The site on this bacterial Mrr-like N-terminal domain-containing restriction protein posed a problem of mixed chemistry. Its helices put leucine, isoleucine and phenylalanine close to lysine, glutamate and several amides, so a nanobody had to cover greasy surface while giving the polar groups partners to replace water. Every statement about binding here was inferred from predicted structures, with nothing measured.

Target sequence: MEAEVASAITESELYVPLLQILDKAPGGFMTTAAIVVELENLFQPEGIDAEILKNRSDTHFSQKVRNIISHKNVPGNPINDGLVIYHSKRHGLEITDAGRAYLKRKGL

Starting nanobody: QVQLQESGGGLVQAGGSLRLSCAVSGIIFSRTLMYWYRQAPGKQRELVAIINSRSGTSYADSAKGRFTISRDNTKNTVYLQMDNLKPEDTAVYYCNALSIIGDYWGQGTQVTVSS

Predicted structure:
């Protein structure tokens, strides 16, 4: 693995900021597209994360955000752990009372 | 050291206008999500308006059509223009900044709307 560009941002690093922006959103809900935009605003991704995916119009960072949904059955994932609800028909995520309690317990 | 300093509150007659300001230091302001909240006596704190780092905005129902949030990244300042004020708008207004390094609150500024 020569000349590998290290990612500055992991999927799990997105979890608390995701909960925070959802907690502050009206009704605790945001569409996936809005989540990508707001997390991009917070992280300001660079390097590999800012690169456009081959044959796509989105970035590696935006794929990491969407992977939260794809990995919803992994322990530690906020959807798996009941902190967030995925609404497929509404194309978005909603923070739960458990998610808000999690932030409060962490002093976030 | 992160500091959020609100200003522009005061006493105003119903139907009047006020412009709140929040000066932010100690974080990269151009990378923050900015919020205005308010808390009336005996009530829970409630969201008023949101502005993201690219100036996209969202409003609570109680603020729509009367309040406008804006930001000036050259001055590290977020604003809340409040028009057609009502006695129900009487509250302490708080500036809130969310960044990757933390979630920060100002001390608040009092807005009092008299009938």
């Amino acid at each position: 693995m020569e000349a590998e560009v290290a990612s500055a941002i992991t999927e799990s690093e997105l979890y608390v900021p995701l909960l925070q922006i959802l907690d502050k959103a009206p009704g605790g809900f945001m569409t996936t597209a809005a989540i990508v935009v707001e997390l991009e605003n917070l992280f300001q991704p660079e390097g590999i994360d800012a690169e456009i995916l081959k044959n796509r119009s989105d970035t590696h960072f935006s794929q990491k955000v969407r992977n939260i949904i794809s990995h919803k059955n992994v322990p530690g994932n906020p959807i798996n752990d009941g902190l967030v609800i995925y609404h497929s028909k509404r194309h978005g995520l909603e923070i739960t009372d458990a998610g808000r309690a999690y932030l409060k317990r962490k002093g976030l | 050291q992160v500091q959020l300093q609100e200003s522009g509150g005061g006493l105003v007659q119903a139907g009047g206008s006020l412009r709140l300001s929040c000066a932010v230091s100690g974080i990269i302001f151009s990378r923050t999500l900015m919020y205005w909240y308010r808390q009336a006596p005996g009530k829970q704190r409630e969201l008023v308006a949101i502005i993201n780092s690219r100036s996209g905005t969202s409003y609570a129902d109680s603020a729509k059509g009367r309040f406008t949030i804006s930001r000036d990244n050259t001055k590290n300042t977020v604003y809340l223009q409040m028009d057609n004020l009502k006695p129900e708008d009487t509250a302490v207004y708080y500036c809130n900044a969310l960044s990757i390094i933390g979630d920060y609150w100002g001390q608040g500024t009092q807005v009092t709307v008299s009938s």

Numbering ran sequentially along each chain, without an antibody scheme. The starting nanobody's CDR1 reached from target K24 to Q44 and E46, its CDR2 met P26, E38 and N41, and its CDR3 lay against Q20, K24, L42 and F43. Each mutant was compared with the parent sequence, meaning the best design up to that point. Changed residues always belonged to the binder.

## N96W

N96, in CDR3, hydrogen-bonded to target K24. With tryptophan there, computed binding went down sharply, and the complex could not be modelled reliably. The indole probably crowded the lysine while removing the oxygen that had accepted its hydrogen bond.

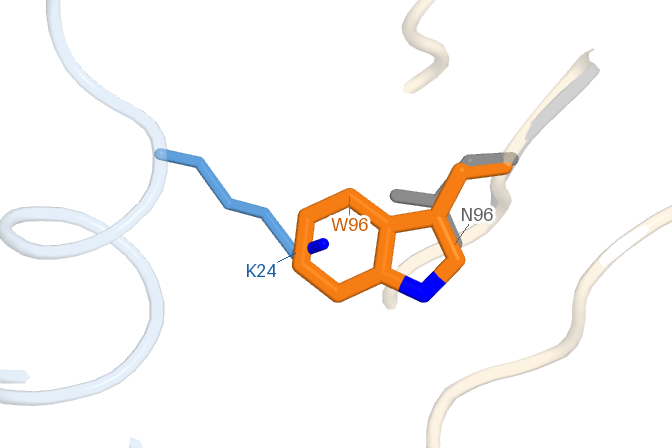
N96W overlaid on the parent pose near K24, with the old side chain gray, the new one orange and target residues blue. Dashes in these pictures mark polar contacts in a single prediction; only those that persist from model to model count as bonds in the text.

## R54F+N96R

R54 in CDR2 rested against target N41, and N96 held K24. Predicted binding was greatly reduced for the pair, with no dependable placement. Arginine at 96 would have faced another positive charge, a plausible cause, although neither change was tested alone.

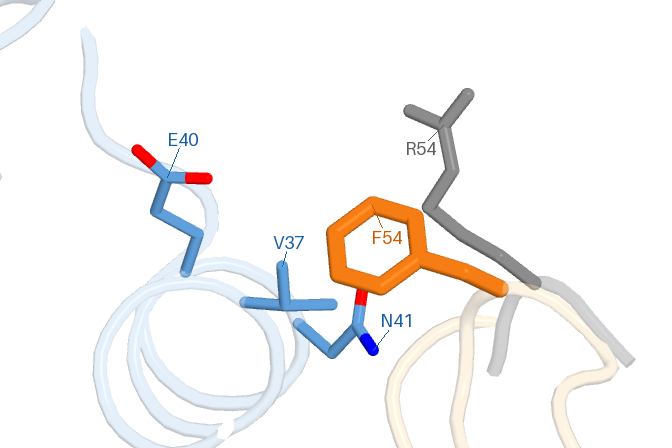
R54F overlaid on the parent pose near target V37, E40 and N41.

## Y35T

The ring of Y35, in CDR1, lay against target K24. Threonine improved predicted binding, and this mutant became the parent sequence.

T35 itself only grazed K24, but its neighbours rearranged. Binder L33 left target E38 and L42 for K24, framework Y37 gained a hydrogen bond to K24, and L47 lost contact with target P26. Removing the ring probably let the lysine settle further into the nanobody's face.

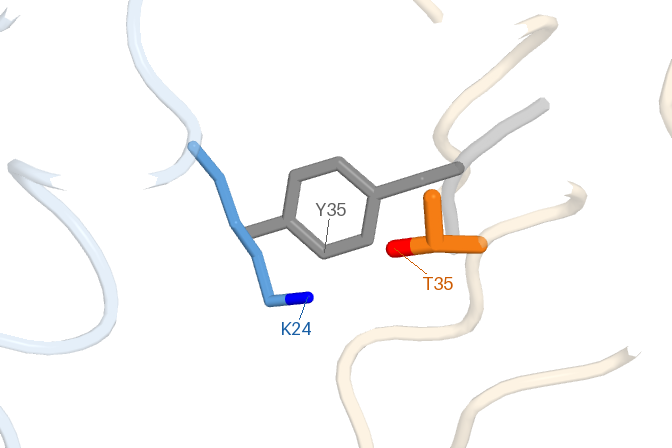
Y35T beside target K24.

## I101R+D103F

In CDR3, I101 had no consistent partner. D103, originally salt-bridged to target K24, now only brushed Q20 and L108. Computed binding fell steeply when both were replaced, and the pose became uncertain. Such faint contacts did not explain the loss; either bulky newcomer might have disturbed the loop.

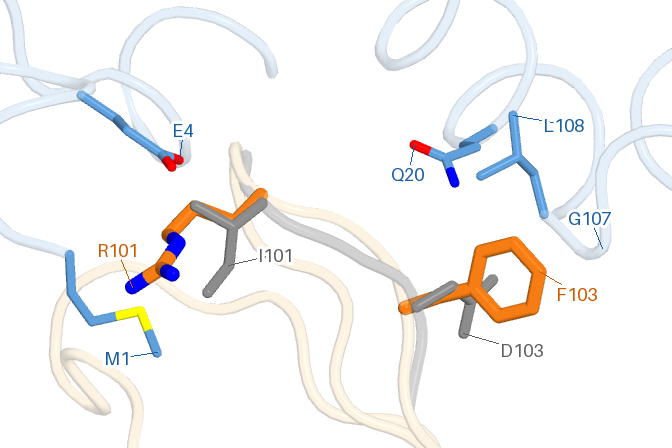
I101R+D103F overlaid on the parent pose near target M1, E4, Q20, G107 and L108.

## R31K

R31 in CDR1 leaned on target Q44 and formed a salt bridge with E46. Predicted binding was essentially unchanged by lysine, and the parent sequence stayed. K31 kept the Q44 contact without the bridge, which suggested that the bridge contributed little in this background.

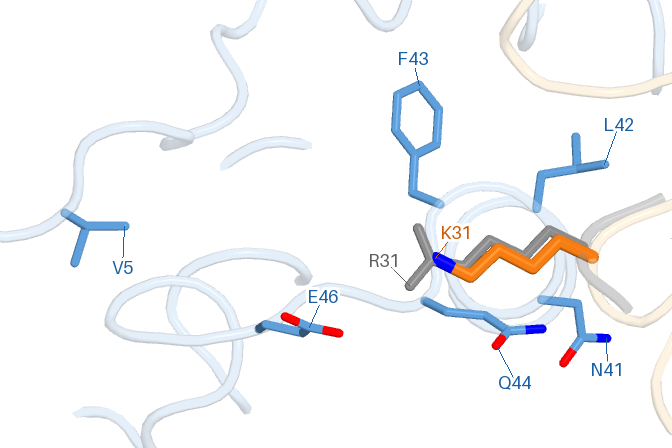
R31K with target F43, Q44 and E46.

## L98V

L98 in CDR3 sat among target Q20, K24 and L42. Shortening it to valine sent computed binding far down and left no trustworthy pose. Valine branches closer to the backbone and probably could not reach across this patch.

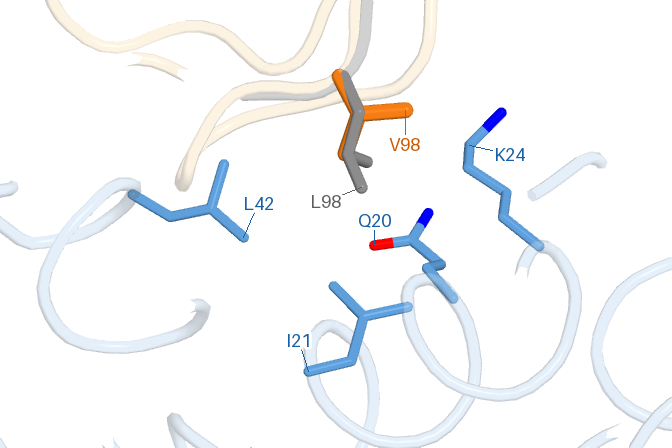
L98V overlaid on the parent pose near target Q20, I21, K24 and L42.

## L98Y

The same leucine, touching target Q20, K24 and L42, was next exchanged for tyrosine. Predicted binding was again much reduced, and the docking was unresolved. Taken with valine, this suggested a space fitted to leucine and too tight for a rigid ring.

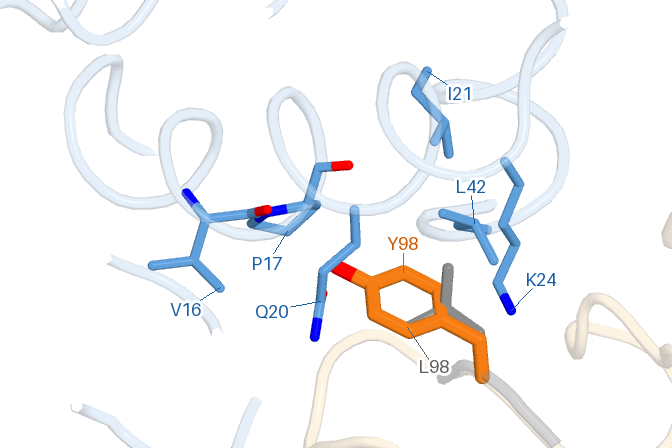
L98Y overlaid on the parent pose near target P17, Q20, I21, K24 and L42.

## D103N

D103 made only glancing contact with target Q20 and L108. With asparagine, computed binding went up substantially, and the change was carried forward.

N103 lay against L108 and hydrogen-bonded to its backbone, while binder T35 gained a hydrogen bond to K24. Asparagine is about the size of aspartate, but it is neutral and can donate to a backbone oxygen. Since L108 ended the modelled target chain, removing a negative charge near that terminus may also have helped.

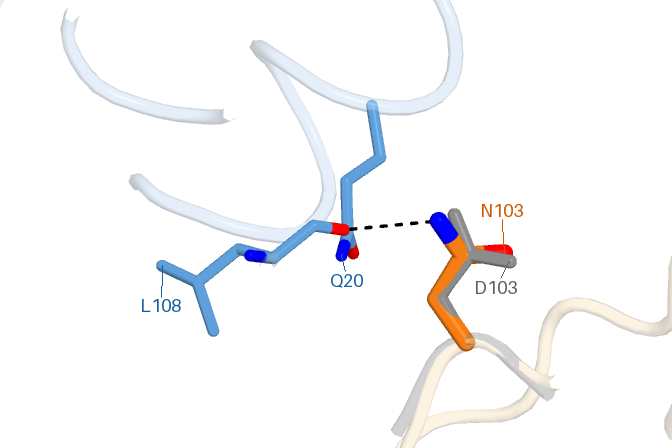
D103N with target Q20 and L108.

## R31K with N103 present

In the new parent sequence, R31 hydrogen-bonded to target Q44, besides lying against it and bridging to E46. This time lysine greatly reduced predicted binding, and no reliable complex emerged. Arginine's added hydrogen bond may have made it harder to replace than before.

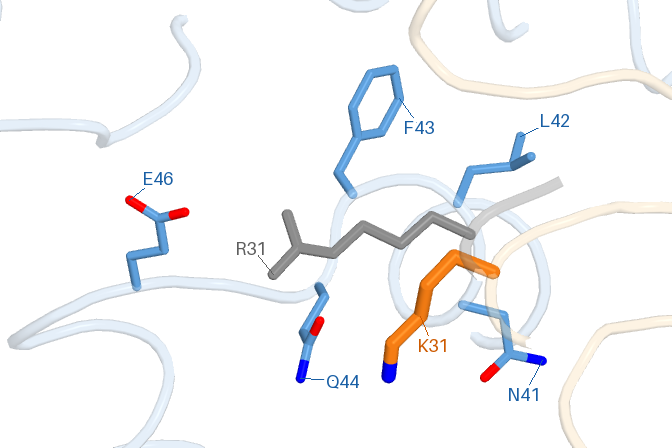
R31K near target F43, Q44 and E46.

## I100T

I100 in CDR3 covered target L42 and F43. Computed binding dropped a long way with threonine. T100 still touched F43 but lost L42, probably because a shorter, hydroxyl-bearing side chain covered this hydrophobic surface poorly.

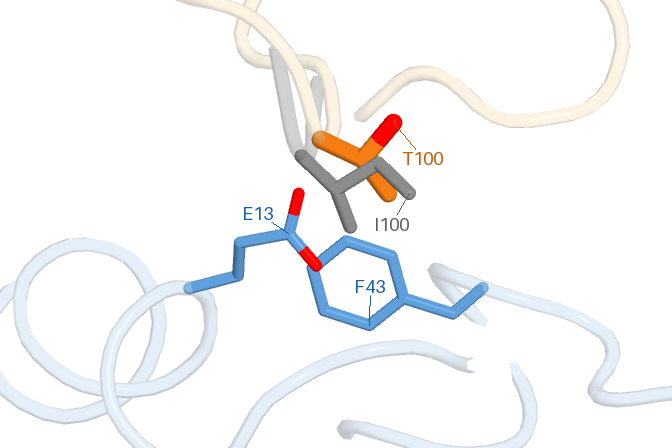
I100T near target E13 and F43, with the parent binder overlaid on the mutant pose.

## L33H

L33 in CDR1 lay along target K24. Histidine left predicted binding far weaker and the binder's position in doubt. Much of a lysine side chain is hydrocarbon, which leucine likely matched better than a flat, polar ring could.

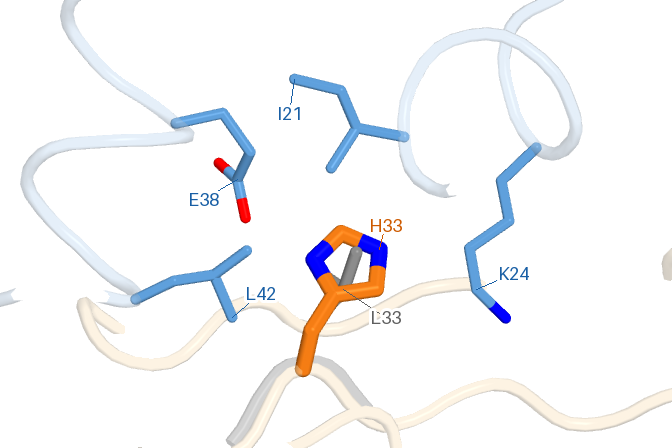
L33H overlaid on the parent pose near target I21, K24, E38 and L42.

## L98R

L98 still contacted target Q20, K24 and L42 when it was changed to arginine. Computed binding went down heavily, without a settled pose. Like valine and tyrosine, arginine presumably misfitted the space, and it also brought positive charge close to K24.

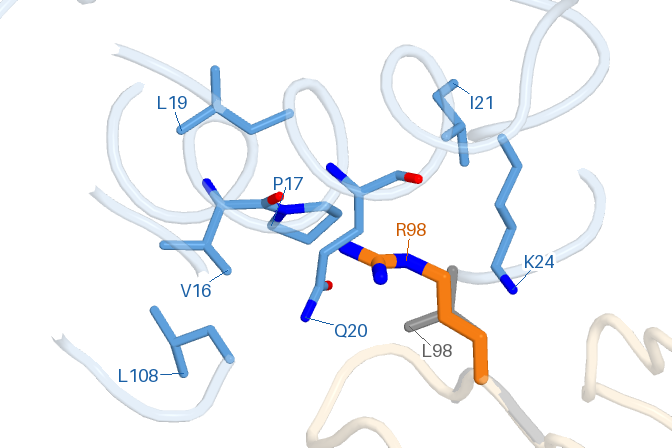
L98R overlaid on the parent pose near target Q20, I21, K24 and L108.

## I100L

I100, against target L42 and F43, was replaced by its isomer leucine. Predicted binding was strongly reduced, and the complex was poorly defined. Size and hydrophobicity had been conserved, so isoleucine's branching near the backbone probably mattered. Threonine shared that branching but lacked the nonpolar bulk.

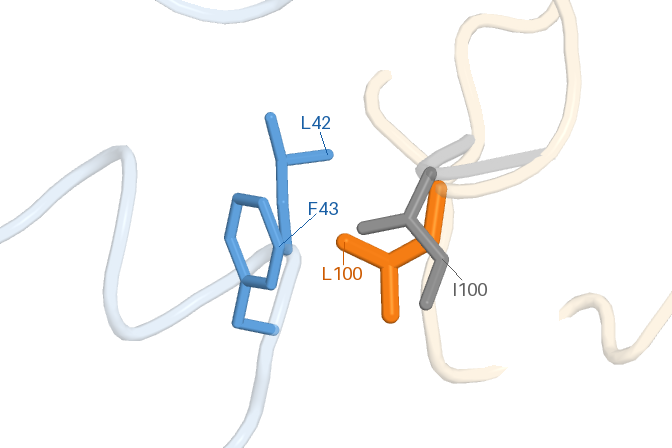
I100L overlaid on the parent pose near target L42 and F43.

## R31K+T35Y

R31 engaged target Q44 and E46, and T35 hydrogen-bonded to K24. Together these changes lowered computed binding greatly.

K31 kept only its nonbonded contact with Q44, and Y35 lay against K24 without a hydrogen bond. Binder L33, L47 and I50 all lost K24, while L33 returned to target L42 and N52 met N41. The ring seemed to shut the lysine out again, but R31K alone had already caused a large predicted loss, so the blame could not be divided.

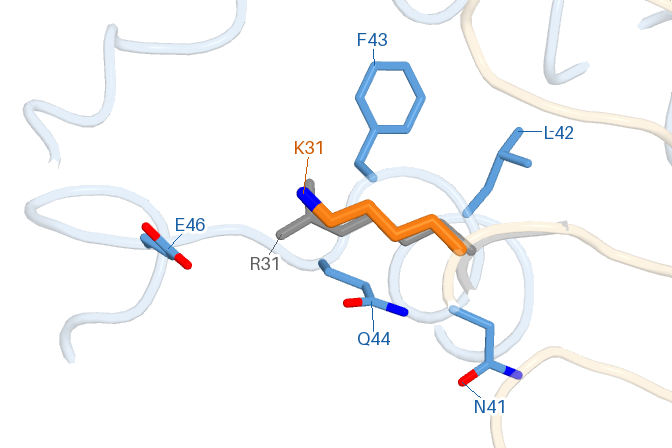
R31K from R31K+T35Y, with target F43, Q44 and E46.

## R31K+I100T

This mutant altered both the R31 link to target Q44 and E46 and the I100 cover over L42 and F43. Predicted binding was far below that of the parent sequence, with no credible pose. Each change had been costly by itself in this background, and neither compensated for the other.

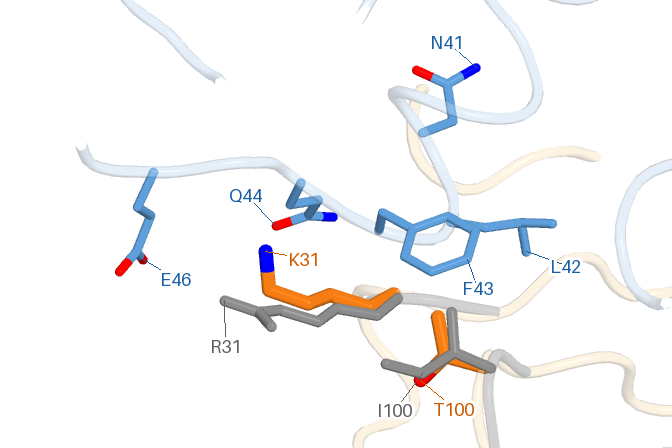
R31K+I100T overlaid on the parent pose near target L42, F43, Q44 and E46.

## R31K+S58Q

R31 again started out holding target Q44 and E46, whereas S58 in CDR2 had no regular contact. Computed binding went up, and the double mutant became the parent sequence.

K31 rested on Q44 without the hydrogen bond or salt bridge, and Q58 just reached target P26. Because R31K alone had fared badly on the same parent, S58Q appeared to make the difference, at least alongside K31. It was never tested singly, and its faint contact did not explain the gain.

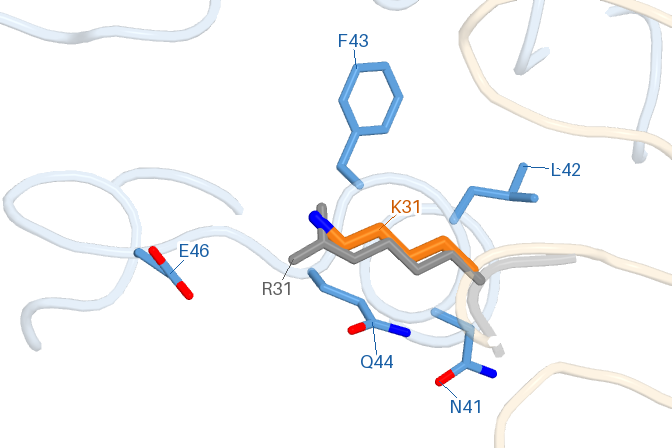
R31K from R31K+S58Q, with target F43, Q44 and E46.

## S53R

S53 in CDR2 hydrogen-bonded to the backbone of target N41. Arginine reduced predicted binding severely, and the binder could not be placed with confidence. A serine reaching the target's main chain implies a close approach, which probably left little room for a long side chain.

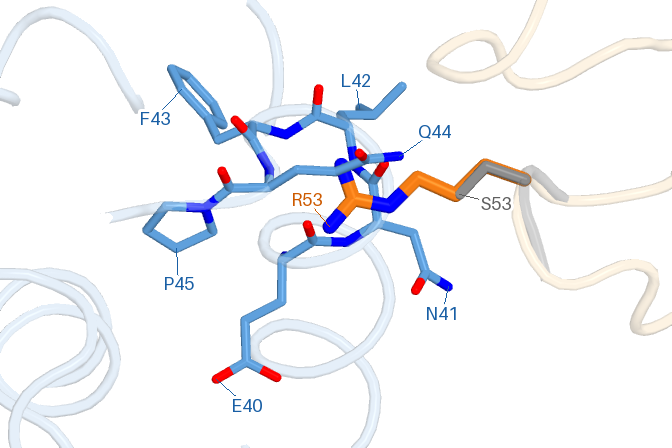
S53R overlaid on the parent pose near target E40, N41, Q44 and P45.

## K31I

K31 lay against target Q44. Changing it to isoleucine brought computed binding down sharply and left the pose undetermined. This polar edge may have needed the length, flexibility or charge that arginine and lysine share.

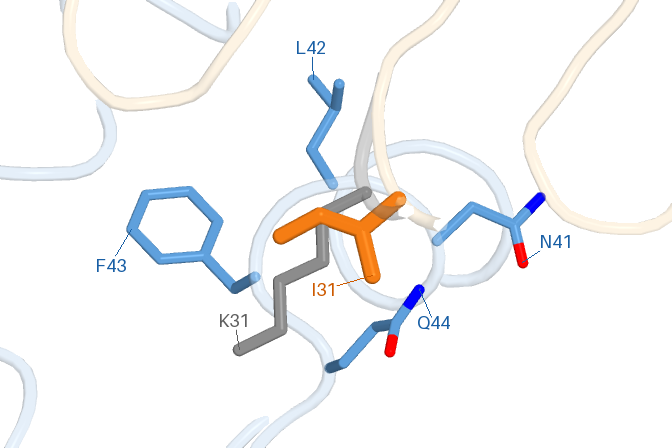
K31I overlaid on the parent pose near target N41, F43 and Q44.

## What the predictions favored

The best design was R31K+Y35T+S58Q+D103N. Its predicted binding was greatly improved over the start, and its interface was modelled with confidence.

Final nanobody: QVQLQESGGGLVQAGGSLRLSCAVSGIIFSKTLMTWYRQAPGKQRELVAIINSRSGTQYADSAKGRFTISRDNTKNTVYLQMDNLKPEDTAVYYCNALSIIGNYWGQGTQVTVSS

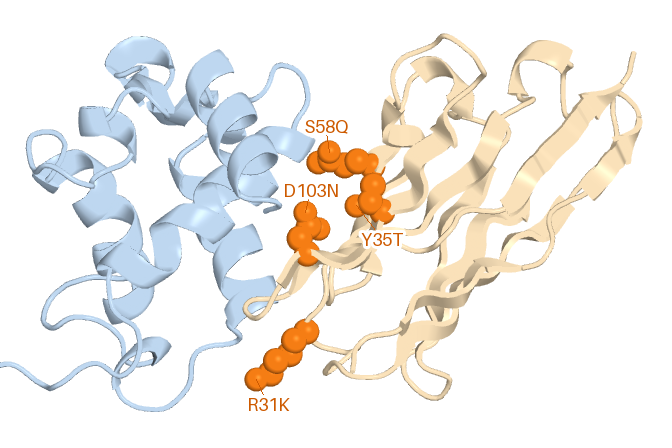
The final complex, with the target pale blue, the binder pale orange and side chains differing from the start as orange spheres.

The predictions favored enclosing target K24, with binder L33, L47 and I50 against it and T35, Y37 and N96 supplying neutral hydrogen-bond partners. Beside this, the hydrophobic patch called for precise shapes: leucine at binder position 98 against Q20, K24 and L42, and isoleucine at 100 over L42 and F43.

Around the rim, the models favored a neutral amide at binder position 103 for the backbone of target L108, and a small serine at 53 for that of N41. Binder N52 and the backbone of S30 supplied hydrogen bonds to target E38 and Q44, though neither was varied. Position 31 suited a long basic residue, with lysine in the N103 background favored only alongside Q58.

The predictions argued against rings at binder positions 33, 35, 96 and 98, positive charge near target K24, bulk at 53 and isoleucine at 31. Even conservative substitutions at 98 and 100 were best avoided.